User: A glycine in an exposed loop of this Leptospira TfoX family protein offers an antibody bare backbone to rest against. How does my Fv meet it?

Target: MAINEKLLERVRKSLEGQTNVEEKKMFGGLCFMVNGKMCICIRNDEIMCRIDPETIESILSKKKARQMIHNGHLMKGFVYVNEEDIKTKKEIEYWIQLSLDYNQKSPPAKKKVKKTKIKIPTKKKSSMPHS

Starting Fv: VH: QVQLVQSGAEVKKPGASVKVSCKAFGYTFTNHIMHWVRQAPGQGLEWVGWINPKSDRANYAQKFQGRVTMTRDTSISTAYMELSRLRSDDTAVYYCARADTGTHAFDIWGQGTMVTVSS VL: DIQMTQSPSSVSASVGDRVTIACRASESIINSLNWYQQRPGKAPQLLIYAADNLASGVPSRFSGSGSGTDFTLTINSLQPEDFATYYCQQYFLSPLTFGGGTKLEIK

Here is the predicted structure of the unmutated complex.
Amino acid sequence: MAINEKLLERVRKSLEGQTNVEEKKMFGGLCFMVNGKMCICIRNDEIMCRIDPETIESILSKKKARQMIHNGHLMKGFVYVNEEDIKTKKEIEYWIQLSLDYNQKSPPAKKKVKKTKIKIPTKKKSSMPHS
Amino acid sequence: QVQLVQSGAEVKKPGASVKVSCKAFGYTFTNHIMHWVRQAPGQGLEWVGWINPKSDRANYAQKFQGRVTMTRDTSISTAYMELSRLRSDDTAVYYCARADTGTHAFDIWGQGTMVTVSS
Amino acid sequence: DIQMTQSPSSVSASVGDRVTIACRASESIINSLNWYQQRPGKAPQLLIYAADNLASGVPSRFSGSGSGTDFTLTINSLQPEDFATYYCQQYFLSPLTFGGGTKLEIK
């Protein structure tokens, strides 16, 4: 599937204030790993945001987004937001910031035996390894 | 120990430029966004902008757009803020502040650099 | 831009008192609020991040609360070293903005 390049550039620009961002192909799209943890993905004309599960019901009462359902199960903490509902800089930054806020407190992803862009053992990430 | 050490006080005339340096110690310089914040005498804190030392990208408050340039030299772990076309109301203490990677709060501040603009 | 309004602008208190300082955002910032302490002649220091999290090395007499638009910094059992100016700061949307400050003075 072709990546929505305009949406991709908007998300990239919104993440310029982060120093540890990696882009990985996942979930049939492109995912932004912030401090080693999945934060936001782009798929088709949507962003998928990982946000605080405790806040989702309140946010969805006021904002257009849909929760992720996988095999009939609600995937708490994951919302899809259509490009048409984030046309302005303020609108996309709202979702980006919600995702960044949760990212700082979400569990770290499990490390693979080999990692894309692994640095030789003397380099440390500036982020908490398991925050 | 983690610290930020800034260049010394400066006295400038209106219309001049000033370049303040901020040298980082005790951490990986490119892993943290560097912010600049100023404080006029007896006044509150005002955000000037940030630089991403990894990418060399910067973002400025609209008030300073066109007059401020933030740069860095990663080989000496130093950030710079240059403010041009100085006016008397640019008189302030200028701070550099490191953003924490997890919380994004300013967890380490430089000692401040007094810039005085007087005719 | 998100405007941050602090109240009161100053407060006088005695050692041992409980002090509260308010900060209000012009629109919801969820919990994207930090608190800083600035002692006279010194750089600011981080006290509270993300509304209610105590920064490393900050005494437990400090606490933060609130969400949305209304936030509070509380100092329980005020100490002599707590006489300073306190600033709130939002980071929800650019540009980053600070409250006007609250100066805490000894009575």

Reply: Numbering runs sequentially along each chain, with HC and LC marking the antibody's heavy and light chains. The glycine is target Gly17, in the loop from Glu16 to Thr19, and HC Ile33 and Trp50 lie against it. The LC meets a target helix that includes Lys90 through Asp101. Every structure and binding verdict here is a computed prediction, not a measurement.

User: Evaluate HC W50N with HC N52Q: better binder, worse binder, or equivalent?

Reply: A far worse binder, by prediction, than the starting design, our reference. In CDR-H2, Trp50 covers target Glu16 and Gly17, while Asn52 hydrogen-bonds to the backbone of target Glu16 and Gln18. The variant cannot be placed reliably. Removing the ring and lengthening the amide could each spoil the fit.

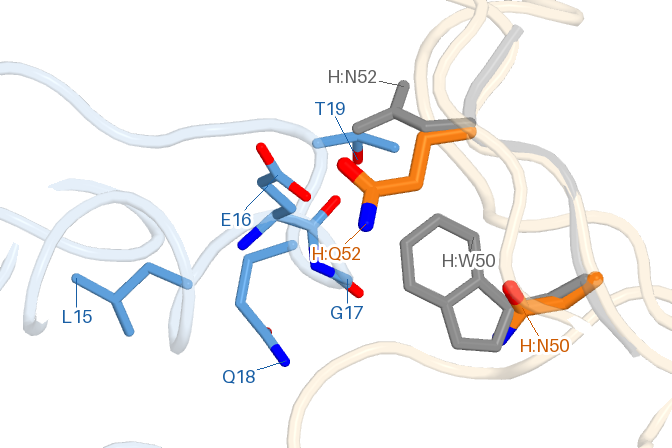
HC W50N and N52Q overlaid on the reference pose near target Glu16 to Thr19, with old side chains gray, new ones orange and target residues blue. Only one of the repeated predictions is pictured each time, with dashes for its possible hydrogen bonds; the text counts only contacts that most of the models share.

User: True or false: with HC W50N and H104S, the Fv no longer binds as well as the reference.

Reply: True, it is predicted to bind far less well. HC His104, in CDR-H3, hydrogen-bonds to target Gln18, which serine may be too short to reach. But the tryptophan is gone too, and no dependable structure emerges to separate the effects.

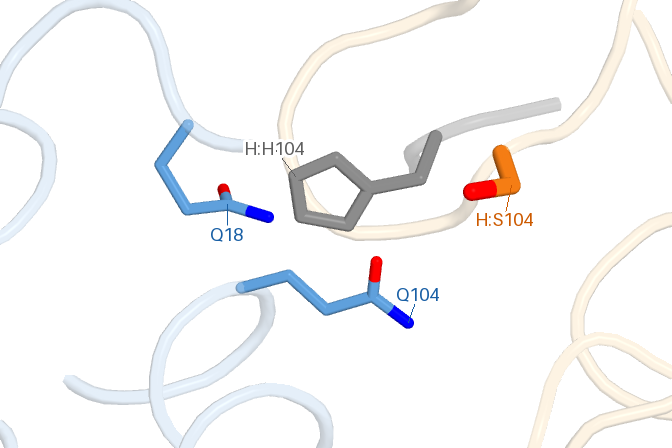
HC H104S with target Gln18 and Gln104.

User: Comment on whether HC N52R alone favours or disfavours binding.

Reply: It strongly disfavours predicted binding, leaving no convincing complex. Asparagine's compact amide suits the backbone of target Glu16 and Gln18, and a long, charged arginine probably cannot reproduce those bonds in that space.

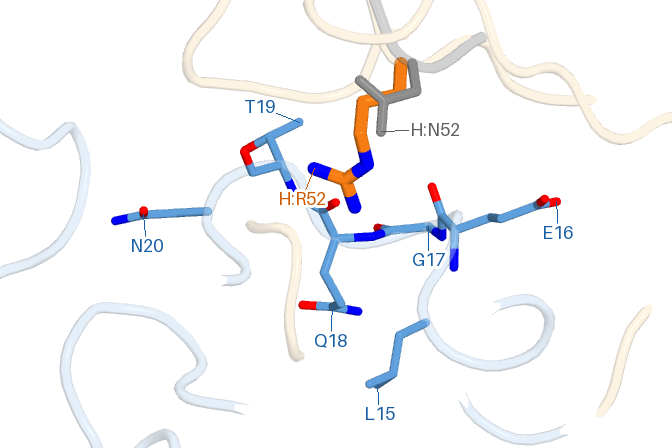
HC N52R overlaid on the reference pose beside target Leu15 to Asn20.

User: Would the variant with HC T101F and LC L93R bind weaker than the reference, or stronger?

Reply: Much weaker, the prediction says. The backbone of HC Thr101, in CDR-H3, bonds to target Asn35, and LC Leu93, in CDR-L3, rests against target Lys90 and Glu93. The new contacts are uncertain. Phenylalanine might crowd the target loop, or arginine might be repelled by target Lys90.

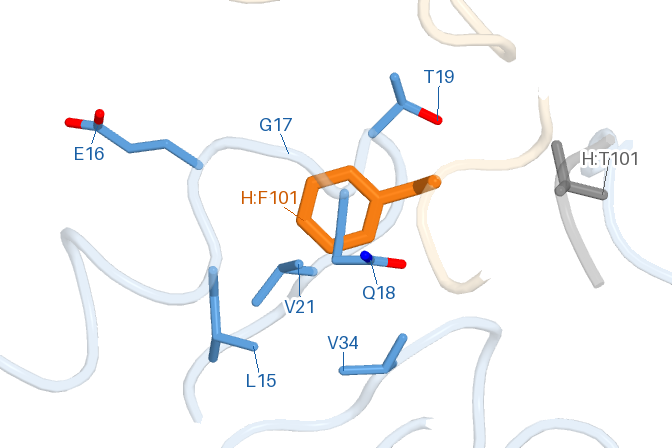
HC T101F overlaid on the reference pose near target Gln18, Thr19 and Val34.

User: Should I prioritize HC N31L with T101Q when choosing which binders to make?

Reply: No particular reason; predicted binding is about unchanged, so the reference stays. HC position 31, in CDR-H1, bonds to target Thr19 through its backbone, which leucine preserves. HC Gln101 only grazes target Thr19 and Asn35, losing the bond to the latter, and HC His104 loses its bond to target Gln18. Those bonds may be dispensable, or their loss offset.

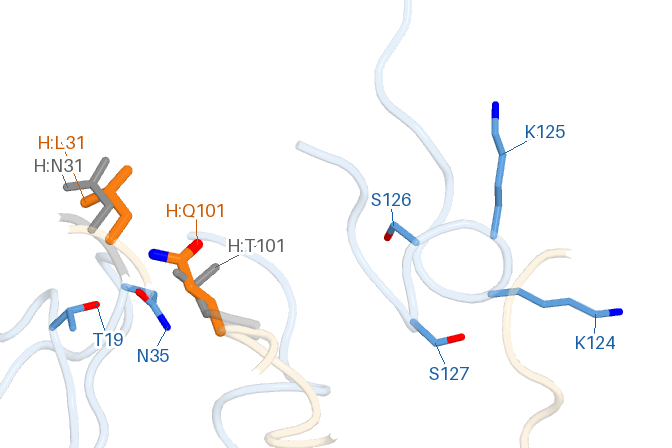
HC N31L and T101Q with target Thr19, Asn35 and Lys124 to Ser127.

User: Estimate whether HC I33T improves, impairs, or maintains binding.

Reply: It likely impairs binding, as modelled. Isoleucine in CDR-H1 sits snugly on target Gly17 and Thr19, which the smaller, more polar threonine hardly reaches. HC Gly102 gains a backbone bond to target Gln97, but HC Thr101 and His104 lose their hydrogen bonds. Nonpolar bulk seems useful here.

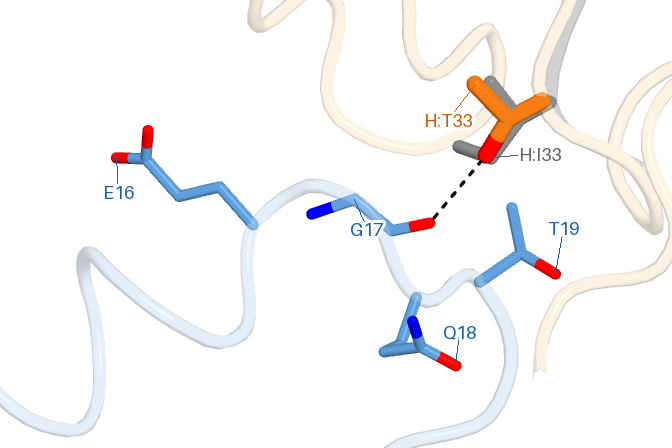
HC I33T with target Glu16 to Thr19.

User: Evaluate HC W50N with T101Y: better, worse, or equivalent?

Reply: Far worse in prediction, with no trustworthy placement. The tryptophan's cover over target Gly17 is gone, and tyrosine might disturb the backbone bond to target Asn35. W50N recurs in poor variants, which casts suspicion on it without isolating it.

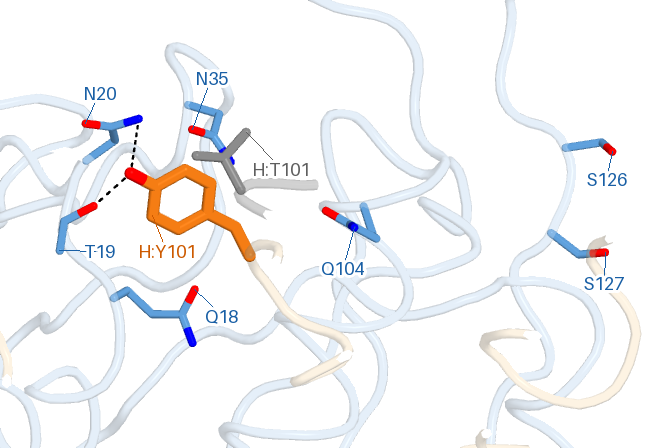
HC T101Y with target Gln18, Thr19, Asn20 and Asn35.

User: True or false: with HC N52I and T103V, binding falls below the reference.

Reply: True, computed binding falls sharply, and the variant's position is unresolved. HC Thr103, in CDR-H3, only brushes target Gln104. The likelier cause is N52I, since isoleucine's side chain cannot hydrogen-bond to the target loop, though valine may contribute.

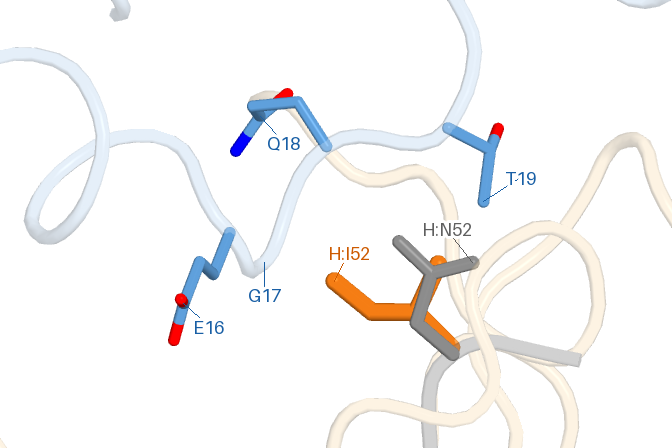
HC N52I overlaid on the reference pose beside target Glu16 to Thr19.

User: Comment on whether HC W50K with LC L93R favours or disfavours binding.

Reply: It heavily disfavours modelled binding. Lysine could in principle pair with target Glu16, and arginine with target Glu93, but no reliable complex supports either pairing. Flexible charges seem poor substitutes for hydrophobic packing at one or both sites.

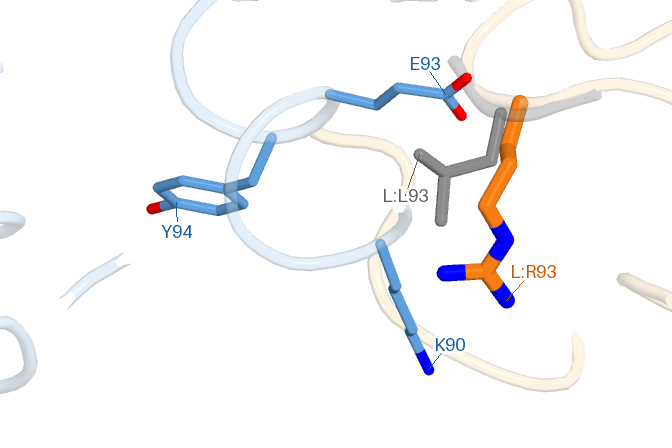
LC L93R overlaid on the reference pose near target Lys90, Glu93 and Tyr94.

User: Would the LC N31Y and Y91H variant bind weaker than the reference, or stronger?

Reply: Stronger, by prediction, and it becomes the reference. In CDR-L1, Asn31 scarcely meets target Asp101, whereas tyrosine lays its ring against that residue and hydrogen-bonds to target Asp52. In CDR-L3, histidine gives up most of Tyr91's contact with target Gln97. The new tyrosine's reach plausibly explains the gain, although neither mutation is tested alone.

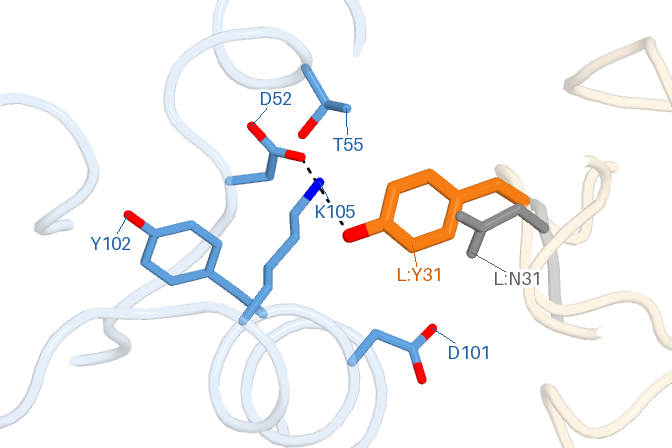
LC N31Y with target Asp52, Asp101 and Lys105.

User: Should I prioritize adding LC I30L?

Reply: No, deprioritize it; expected binding falls. Both side chains lean from CDR-L1 onto target Leu98, so the contacts do not explain the difference.

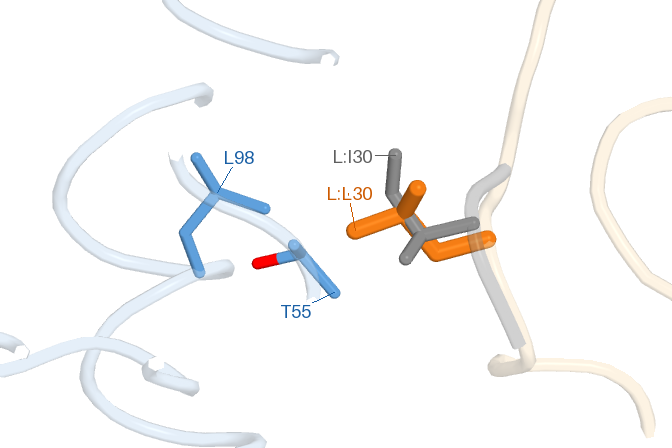
LC I30L with target Thr55 and Leu98.

User: Estimate whether HC R57K improves, impairs, or maintains binding.

Reply: It likely improves binding, as computed, and joins the reference. Arginine in CDR-H2 both lies against target Glu16 and forms a salt bridge with it. Lysine keeps only the packing, so the contacts leave this gain unexplained.

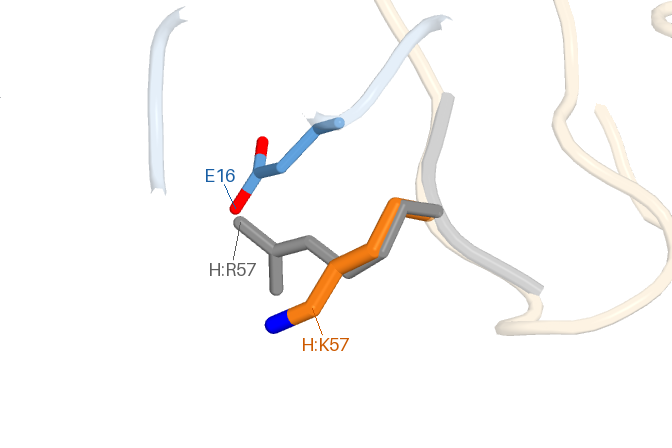
HC R57K with target Glu16.

User: Evaluate HC T30L with LC F92I: better, worse, or equivalent?

Reply: A far worse binder, as predicted. HC position 30, in CDR-H1, skims target Thr19 either way. LC Ile92, in CDR-L3, still meets target Tyr94, Gln97 and Leu98, as phenylalanine does. LC Ser32 gains a bond to target Asp101, while LC Tyr31 loses its bond to target Asp52. The broad ring may fit the helix better, but the HC mutation cannot be cleared.

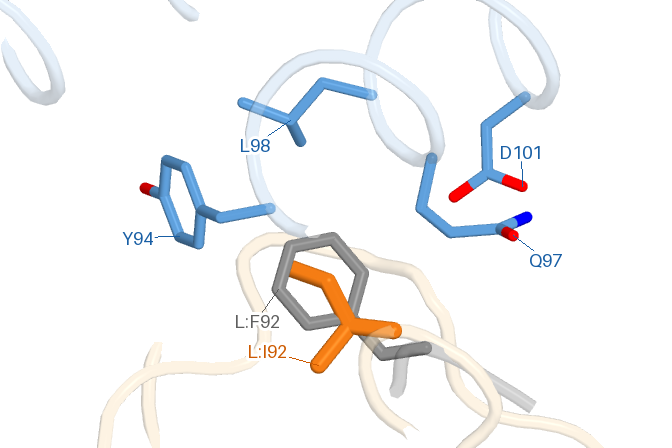
LC F92I with target Tyr94, Gln97, Leu98 and Asp101.

User: True or false: with HC G102N and H104R, the Fv no longer binds as well as the reference.

Reply: False; it is predicted to bind better, and both mutations enter the reference. Where glycine hardly reaches target Gln104, HC Asn102 nestles against it and bonds to its backbone. HC Arg104 trades histidine's bond to target Gln18 for contacts on the target helix: a hydrogen bond to Gln97, packing against Leu100 and a salt bridge with Asp101.

The Fv shifts, gaining a backbone bond from LC Ser94 to target Glu93 and losing one from HC Thr103 to target Gln104. Together, the longer side chains appear to give CDR-H3 a fuller hold on the helix.

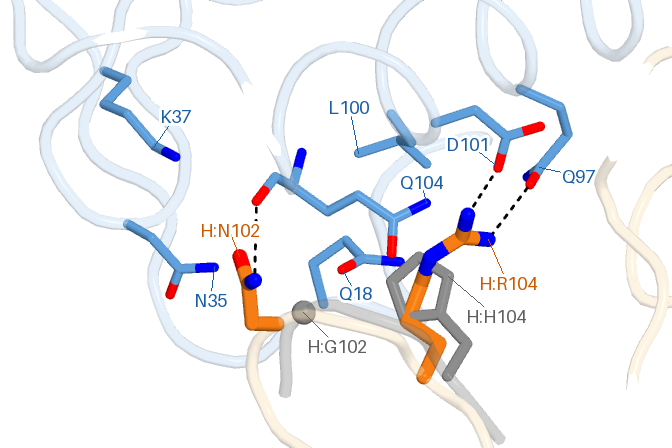
HC G102N and H104R with target Gln18, Gln97, Leu100, Asp101 and Gln104.

User: Comment on whether HC H32Q with T101N favours or disfavours binding.

Reply: It disfavours predicted binding, so the reference stands. HC position 32, in CDR-H1, remains at the fringe of target Thr19, and HC Asn101 keeps the backbone bond to target Asn35. However, the Fv moves and HC Lys54 loses its packing against target Thr19, suggesting an indirect cost.

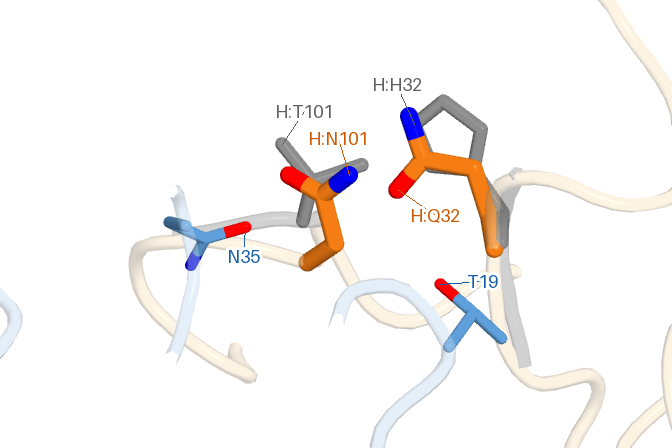
HC H32Q and T101N with target Thr19 and Asn35.

User: Which design is best overall?

Reply: The one carrying LC N31Y and Y91H with HC R57K, G102N and H104R. It is predicted to bind far better than the start, with a confidently modelled interface.

Final Fv: VH: QVQLVQSGAEVKKPGASVKVSCKAFGYTFTNHIMHWVRQAPGQGLEWVGWINPKSDKANYAQKFQGRVTMTRDTSISTAYMELSRLRSDDTAVYYCARADTNTRAFDIWGQGTMVTVSS VL: DIQMTQSPSSVSASVGDRVTIACRASESIIYSLNWYQQRPGKAPQLLIYAADNLASGVPSRFSGSGSGTDFTLTINSLQPEDFATYYCQQHFLSPLTFGGGTKLEIK

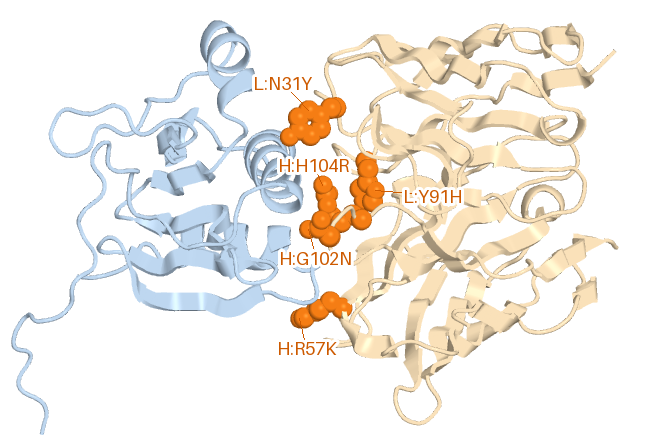
The final complex, with the target pale blue, the Fv pale orange and the mutated side chains as orange spheres.

User: What does this target want from a binder?

Reply: The predictions favour holding both loop and helix. At the target's Gly17 loop, they favour nonpolar HC Ile33, the short amide of HC Asn52, lysine over arginine at HC 57 and, apparently, the broad ring of HC Trp50.

Along the helix, they favour hydrophobic LC Ile30 and probably LC Phe92 and Leu93. Paired mutations also support side chains with polar reach: LC Tyr31 toward target Asp52, HC Asn102 toward target Gln104, and positive HC Arg104 toward target Asp101.

They argue against replacing HC Asn52, making the packing residues smaller or charged and, less certainly, placing aromatics at HC 101. Even conservative swaps deserve checking, since they move predicted binding in both directions.